# Editing a minibinder against a Skermanella aerolata toxin

The target is a toxin from *Skermanella aerolata*, or possibly one domain of it, and the binder is a 93-residue miniprotein.

Target sequence: MRYTWDPKKDASNRRDHKMGLAEGIPAYEDPDAFEILDGRMKYPEERWVTYGKIPQGTVLTVVWTELEPDLIKLISVWKANRNEQKRYYLRQP

Starting binder: QQTNTADADNPESYARILAAFFSSPYGEPPFLKEWRKKHGKKAPPPTKEQILEAAREIVRQRQASPAYQARIEELRQRRQQRRQRQQQQQRRQ

Structure prediction before any mutation:
């Protein structure tokens, strides 16, 4: 499984959320991750949101898209808020 | 220009991702707890090279893990199911 990201988005994610985009990979790979289609806007590509727990126990929100079957582009990553954590634990949109 | 990438099947690339994760601001990671248990509570924090070497060991264990391989295969299958549903919906148009 390969992951890629835009360096400018990585810089802004580090500034805004205090973490790099690649730090979302363990959350994306969480066996109990919950994912939904990102319907917040009409994007030119299909965007997905994954809620996943890292080994530290923190739930992260990861926004991504698939470029190829084995290549995932990371778009945004942040610490899940209370409502996003509920989506993870309750497995509900 | 080359974008940032990570290859989960490339041990060195993935170890750099995990090393960054061990420096996460989300509290003390399990790695650092094990480090202090192994080296003493008053030992200095691990160097960047020691963190990277510990990350390489975790990557080796992950690559040997049937549970991780099952998770990656599940993610590939879920993406294929989403593509099939999209193709079926497009046929109705």
């Amino acid at each position: 499984m390969r992951y890629t990201w835009d360096p400018k988005k990585d810089a802004s994610n580090r500034r805004d959320h205090k973490m790099g985009l690649a730090e979302g990979i363990p959350a994306y790979e969480d066996p109990d991750a919950f994912e939904i289609l990102d319907g917040r806007m009409k994007y030119p590509e299909e965007r997905w949101v994954t809620y996943g727990k890292i080994p530290q126990g923190t739930v992260l929100t990861v926004v991504w898209t698939e470029l190829e079957p084995d290549l995932i582009k990371l778009i945004s990553v942040w610490k899940a808020n209370r409502n996003e954590q509920k989506r993870y634990y309750l497995r509900q949109p | 220009q080359q974008t940032n990438t990570a290859d989960a099947d490339n041990p060195e690339s993935y170890a750099r991702i995990l090393a960054a994760f061990f420096s996460s601001p989300y509290g003390e990671p399990p790695f650092l707890k094990e480090w202090r248990k192994k080296h003493g509570k008053k030992a200095p924090p691990p160097t960047k090279e020691q963190i990277l070497e510990a990350a390489r060991e975790i990557v080796r264990q992950r690559q040997a893990s049937p549970a991780y391989q099952a998770r990656i295969e599940e993610l590939r299958q879920r993406r294929q199911q989403r593509r099939q549903r999209q193709q079926q919906q497009q046929r109705r148009q």

The site spans the target's N-terminal strand, a helical stretch from Ala22 to Glu29, loops around Pro31 and Pro55, and the acidic residues Glu35, Glu66 and Asp70. All structures and outcomes here are computed, with no experimental backing. Each trial edits the best design so far, called the reference.

## 1. R62Y

The R62Y variant is predicted to interact far more strongly than the starting design. In binder helix 3, arginine forms a salt bridge with target Glu29, whereas tyrosine lies against target Pro31 and Pro55. Aromatic rings pack well on proline, which plausibly explains the gain. This variant becomes the reference.

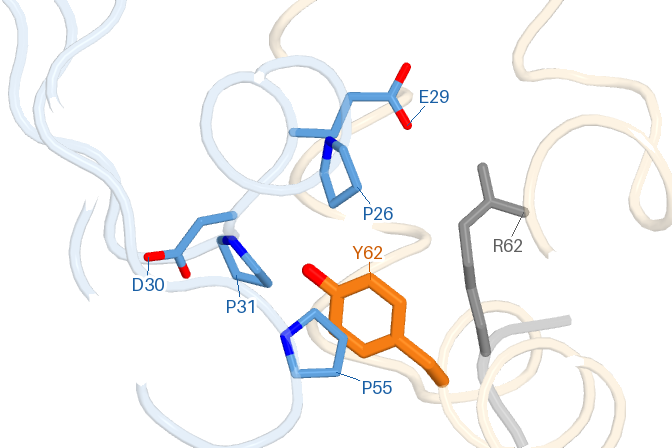
R62Y near target Glu29, Pro31 and Pro55, with the old binder laid onto the new pose (old side chain gray, new orange, target residues blue). These views use one predicted model apiece and draw its polar contacts as dashes; the text follows the consensus of the predictions, so the two can differ.

## 2. Q77R

Q77R is expected to leave the binder about as able to bind. Neither side chain at this helix 4 position holds a target contact, and the reference stays.

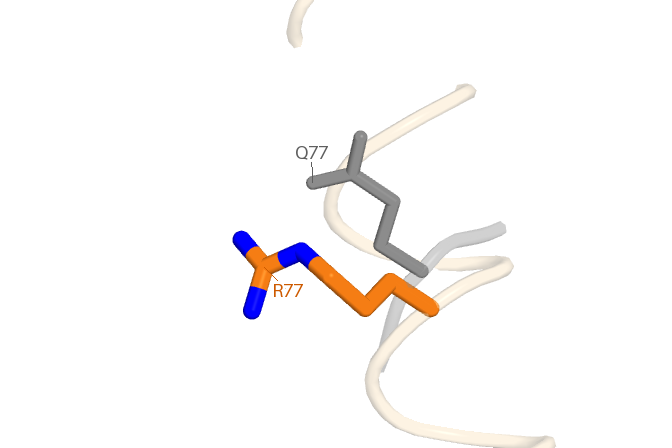
Q77R, with no target residue close enough to draw.

## 3. S65L

With S65L in place, the binder roughly matches the reference in predicted binding. This loop position stays out of steady contact. Elsewhere, binder Tyr14 loses its hydrogen bond to target Glu29 at no evident cost. The edit is dropped.

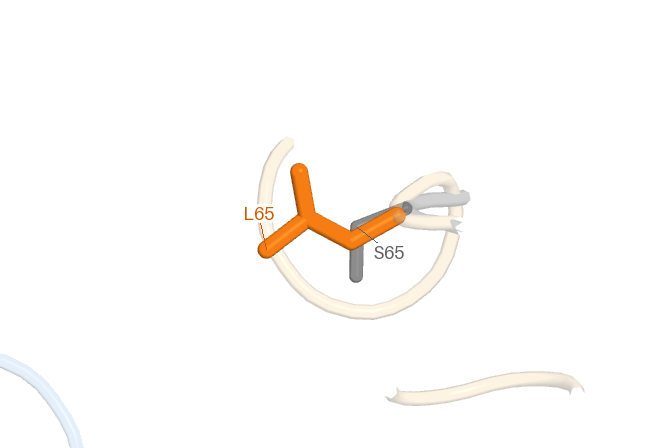
S65L, with no target residue in drawing range.

## 4. T5H and D9F

The computed change in binding for T5H with D9F is a decrease. Binder position 5 only grazes the target's first strand either way. Binder Asp9 hydrogen-bonds to the backbone of target Met1, which a phenylalanine side chain cannot do. That may be the cost, though neither edit is tested alone.

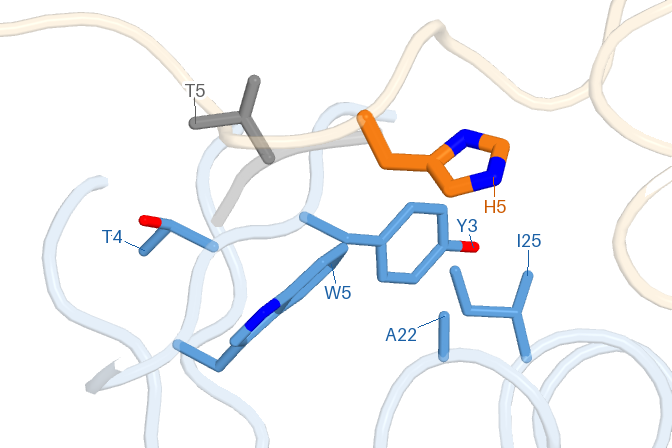
T5H beside target Tyr3, Thr4 and Trp5.

## 5. R79Y

R79Y registers as probably neutral for predicted affinity. The helix 4 arginine touches target Met1, Pro69 and Asp70. Tyrosine keeps Met1, shifts to target Glu66 and Ile72, and hydrogen-bonds to target Tyr28. The trade appears even, so arginine stays.

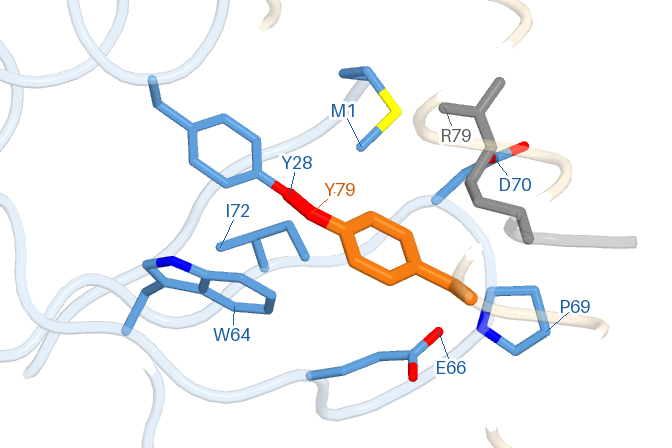
R79Y among target Met1, Tyr28, Glu66 and Pro69.

## 6. N4E

The modelled interaction of the N4E variant keeps about the reference's strength. Backbone hydrogen bonds to target Thr4 and Trp5 persist. Glutamate adds a hydrogen bond to Trp5 but approaches the like charge of target Asp10, and these effects may cancel. The edit is not kept.

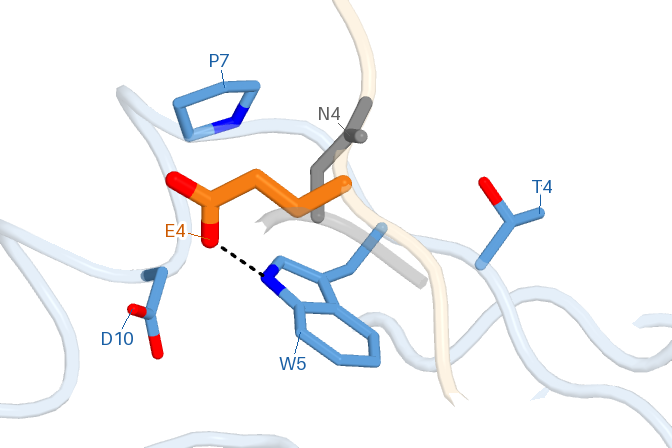
N4E near target Thr4, Trp5, Pro7 and Asp10.

## 7. L18V and R71E

L18V with R71E is predicted to leave the binder far less able to bind. In helix 1, Leu18 rests on target Pro26 and Pro55, while the shorter valine scarcely reaches Pro26. In helix 4, Arg71 bonds to the backbone of target Tyr28 and Asp30 and pairs with target Glu35. Glutamate loses these bonds and sits near acidic target Asp32. Either edit could be responsible.

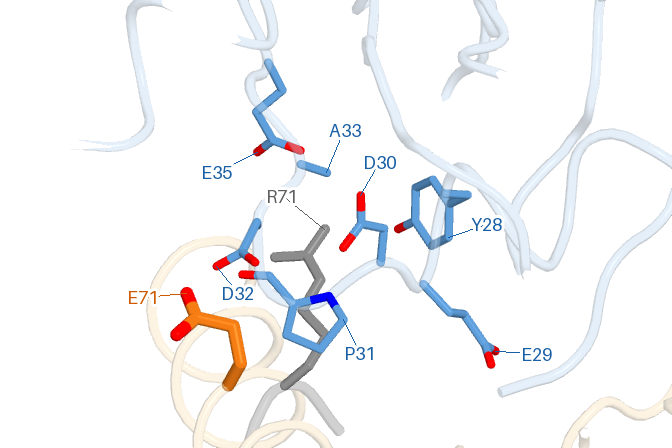
R71E near target Tyr28, Asp30, Asp32 and Glu35.

## 8. I58T and Y62K

With I58T and Y62K in place, predicted binding falls far below the reference. Threonine gives up isoleucine's packing against target Pro55 and Gln56, and lysine merely brushes target Pro31. Helix 3 seems to need its nonpolar cover over the prolines, although the two edits' shares are unknown.

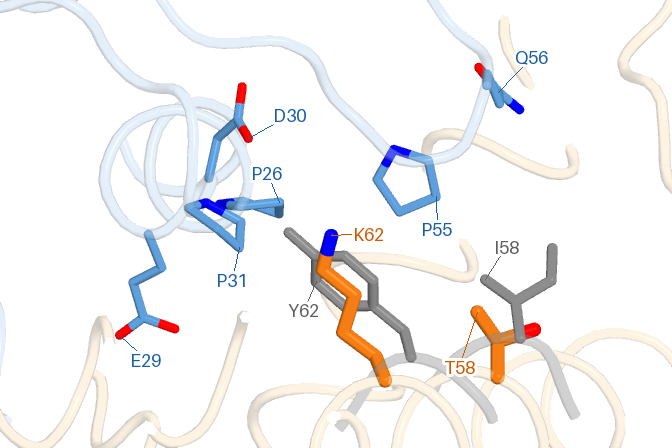
Y62K and I58T by target Pro31, Pro55 and Gln56.

## 9. N4V

For N4V, computed binding decreases. Valine keeps the loop's backbone hydrogen bonds but loses contact with target Pro7. Asparagine and glutamate both reach that proline, so the branched valine may be a poorer fit.

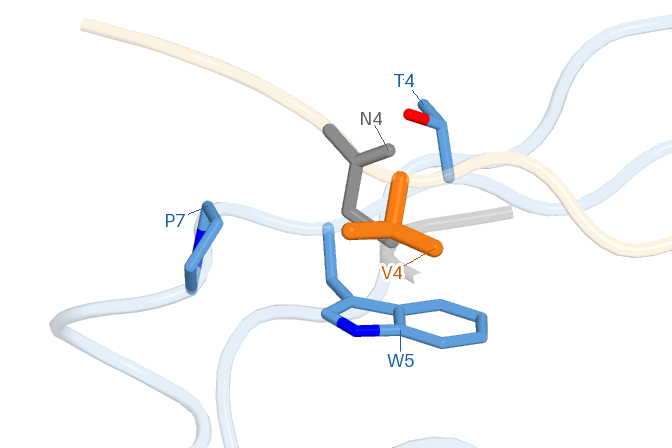
N4V beside target Thr4, Trp5 and Pro7.

## 10. L18R

The prediction for L18R points to a large affinity loss. The variant cannot be placed reliably on the target, so its contacts are unknown. A long, charged side chain probably fits badly where leucine meets target Pro26 and Pro55.

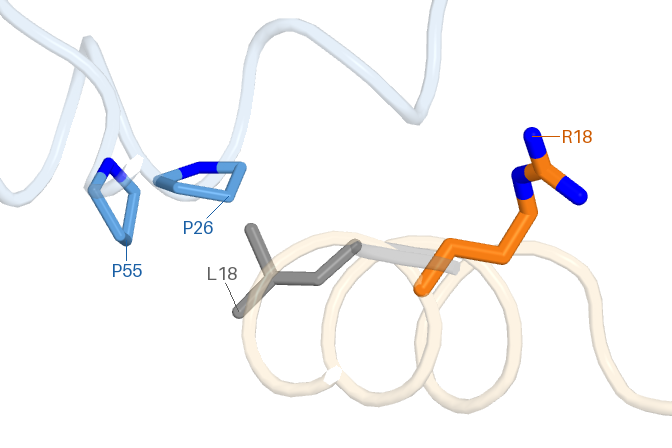
L18R with target Pro26 and Pro55.

## 11. R71K and R83Y

The variant carrying R71K and R83Y holds roughly the reference's predicted strength. Lysine still lies against target Asp30 and Pro31, without arginine's backbone bonds or salt bridge. Tyrosine, further along helix 4, keeps target Pro69 but loses the salt bridge to target Asp70. These polar contacts appear dispensable. The reference is unchanged.

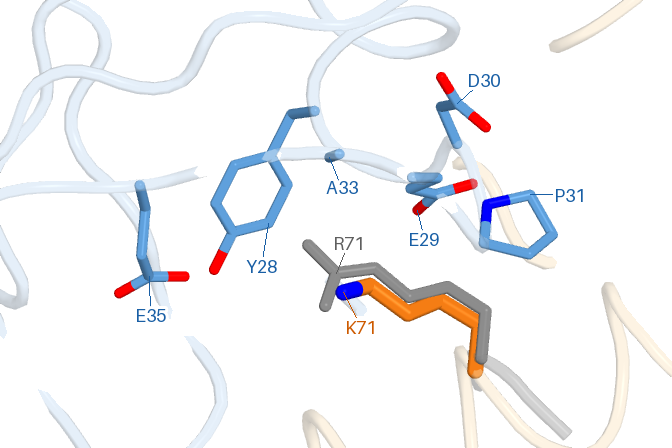
R71K near target Asp30, Pro31 and Glu35.

## 12. V59T and Q88R

V59T with Q88R is expected to leave the binder better able to bind. Neither position, in helices 3 and 4 respectively, steadily touches the target before or after, and binder Tyr14 loses its hydrogen bond to target Glu29. The contacts do not explain the gain. Both edits enter the new reference.

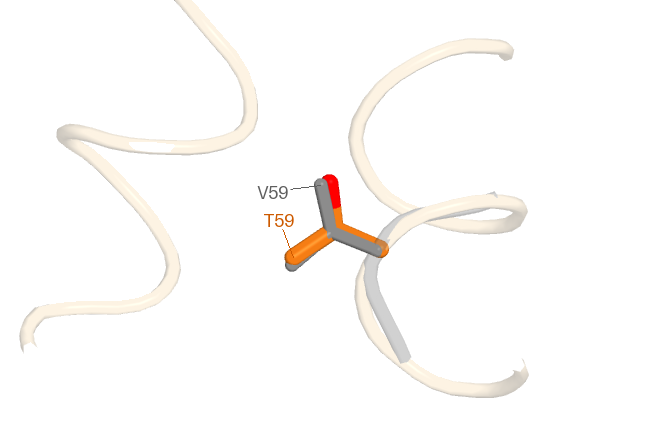
V59T, with no target residue near enough to show.

## 13. F21L

With F21L in place, the binder about equals the reference in modelled binding. Leucine preserves this helix 1 position's packing against target Glu23 and Ile54 and adds target Pro26, suggesting that an aromatic ring is optional. Phenylalanine is retained.

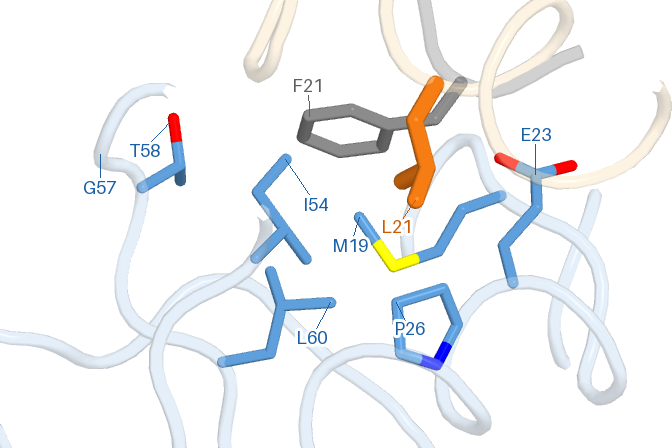
F21L among target Glu23, Pro26 and Ile54.

## 14. R71Y and R78E

Computed binding goes down for R71Y with R78E. Tyrosine keeps the packing along target Glu29 to Pro31 but not the backbone bonds, while glutamate removes the salt bridge to target Glu35. Since lysine sheds the same backbone bonds in trial 11 without evident cost, the charge reversal is the likelier cause, though it is not isolated.

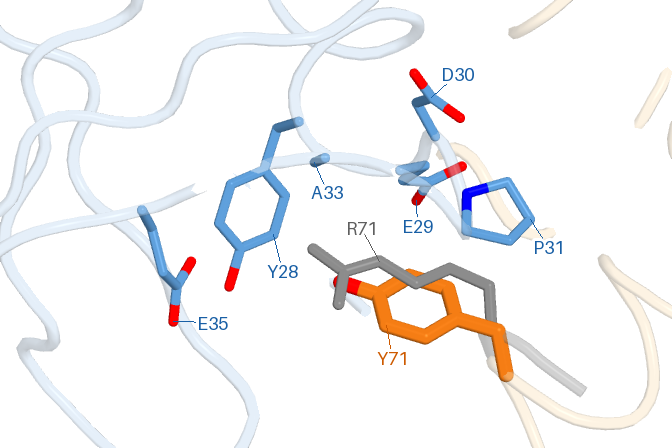
R71Y near target Glu29, Asp30, Pro31 and Glu35.

## 15. L18F

L18F comes out as a predicted affinity loss. Phenylalanine still touches target Pro26 and Pro55 but loses target Ile54, and binder Phe22 parts from target Gln56. The larger ring may nudge helix 1 out of its seat.

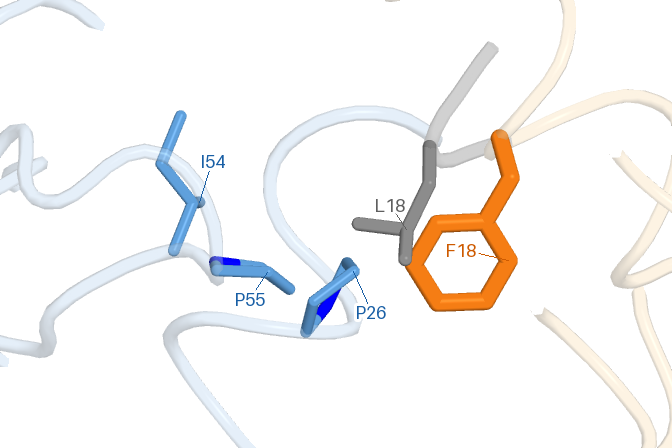
L18F beside target Pro26, Ile54 and Pro55.

## 16. I17V and F21W

With I17V and F21W, the modelled interaction is far weaker than the reference's. Valine retains packing against target Ala22 and Pro26. Tryptophan reaches further, to target Met19, Gln56 and Leu60, and bonds to the backbone of target Glu23, yet binder Tyr62 loses target Pro55. Added bulk may disturb neighbouring packing, though valine could also contribute.

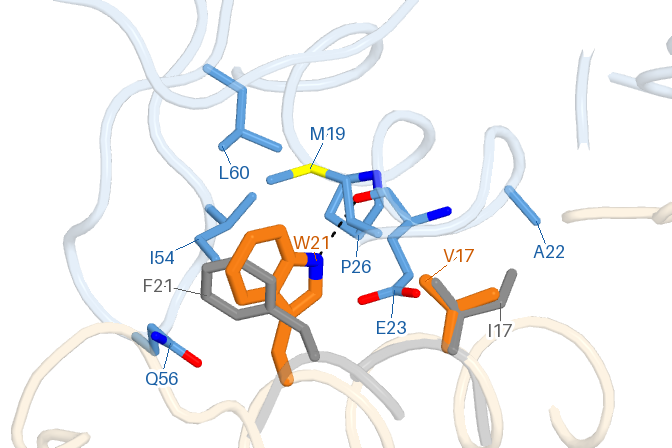
F21W and I17V among target Met19, Ala22, Glu23, Pro26 and Ile54.

## 17. I17W

I17W is predicted to leave the binder much less able to bind. No dependable bound arrangement emerges. Isoleucine sits against target Ala22 and Pro26, where there is probably too little room for tryptophan.

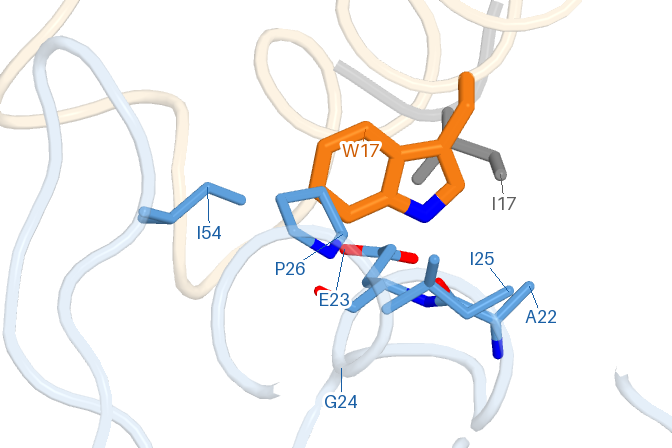
I17W laid onto the earlier design's pose, near target Ala22, Glu23 and Pro26.

## 18. S24K and R71K

With S24K and R71K in place, predicted binding stays about level with the reference. In a binder loop, Ser24 hardly meets the target, whereas lysine pairs with target Glu23, touches Met19 and bonds to the backbone of Lys18. Binder Lys71 again lacks the backbone bonds, and binder Ile17 and Leu18 lose some packing, perhaps offsetting the gains. Neither edit is kept.

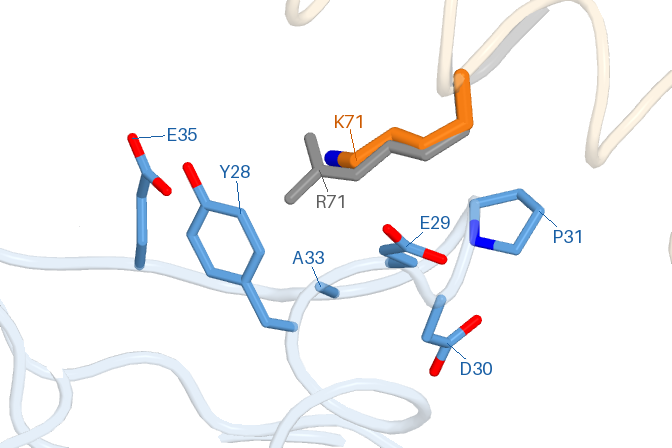
R71K beside target Tyr28, Asp30 and Pro31.

## What this target wants

The best design comes from trial 12, carries V59T, R62Y and Q88R, and is predicted to bind far better than the start.

Final binder: QQTNTADADNPESYARILAAFFSSPYGEPPFLKEWRKKHGKKAPPPTKEQILEAAREITRQYQASPAYQARIEELRQRRQQRRQRQQRQQRRQ

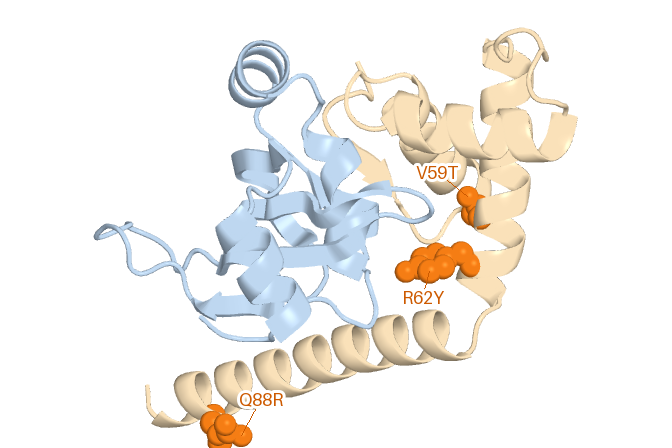
The final complex, with the target pale blue, the binder pale orange and side chains that differ from the start as orange spheres.

The predictions favor well-fitted nonpolar packing around target Pro26, Ile54 and Pro55. On the binder, that means tyrosine at 62, supported by Ile58, with medium-sized aliphatic residues at 17 and 18 and phenylalanine or leucine at 21.

Around this core, they favor backbone pairing of binder positions 4 and 6 with the target's N-terminal segment, with asparagine or glutamate rather than valine at 4. Paired edits tentatively support keeping binder Asp9, and positive charges at 71 and 78 facing the target's acidic surface.

They disfavor charge in the proline contacts and bulky rings at binder positions 17 and 18, and probably tryptophan at 21. Extra contacts alone do not ensure better predicted binding.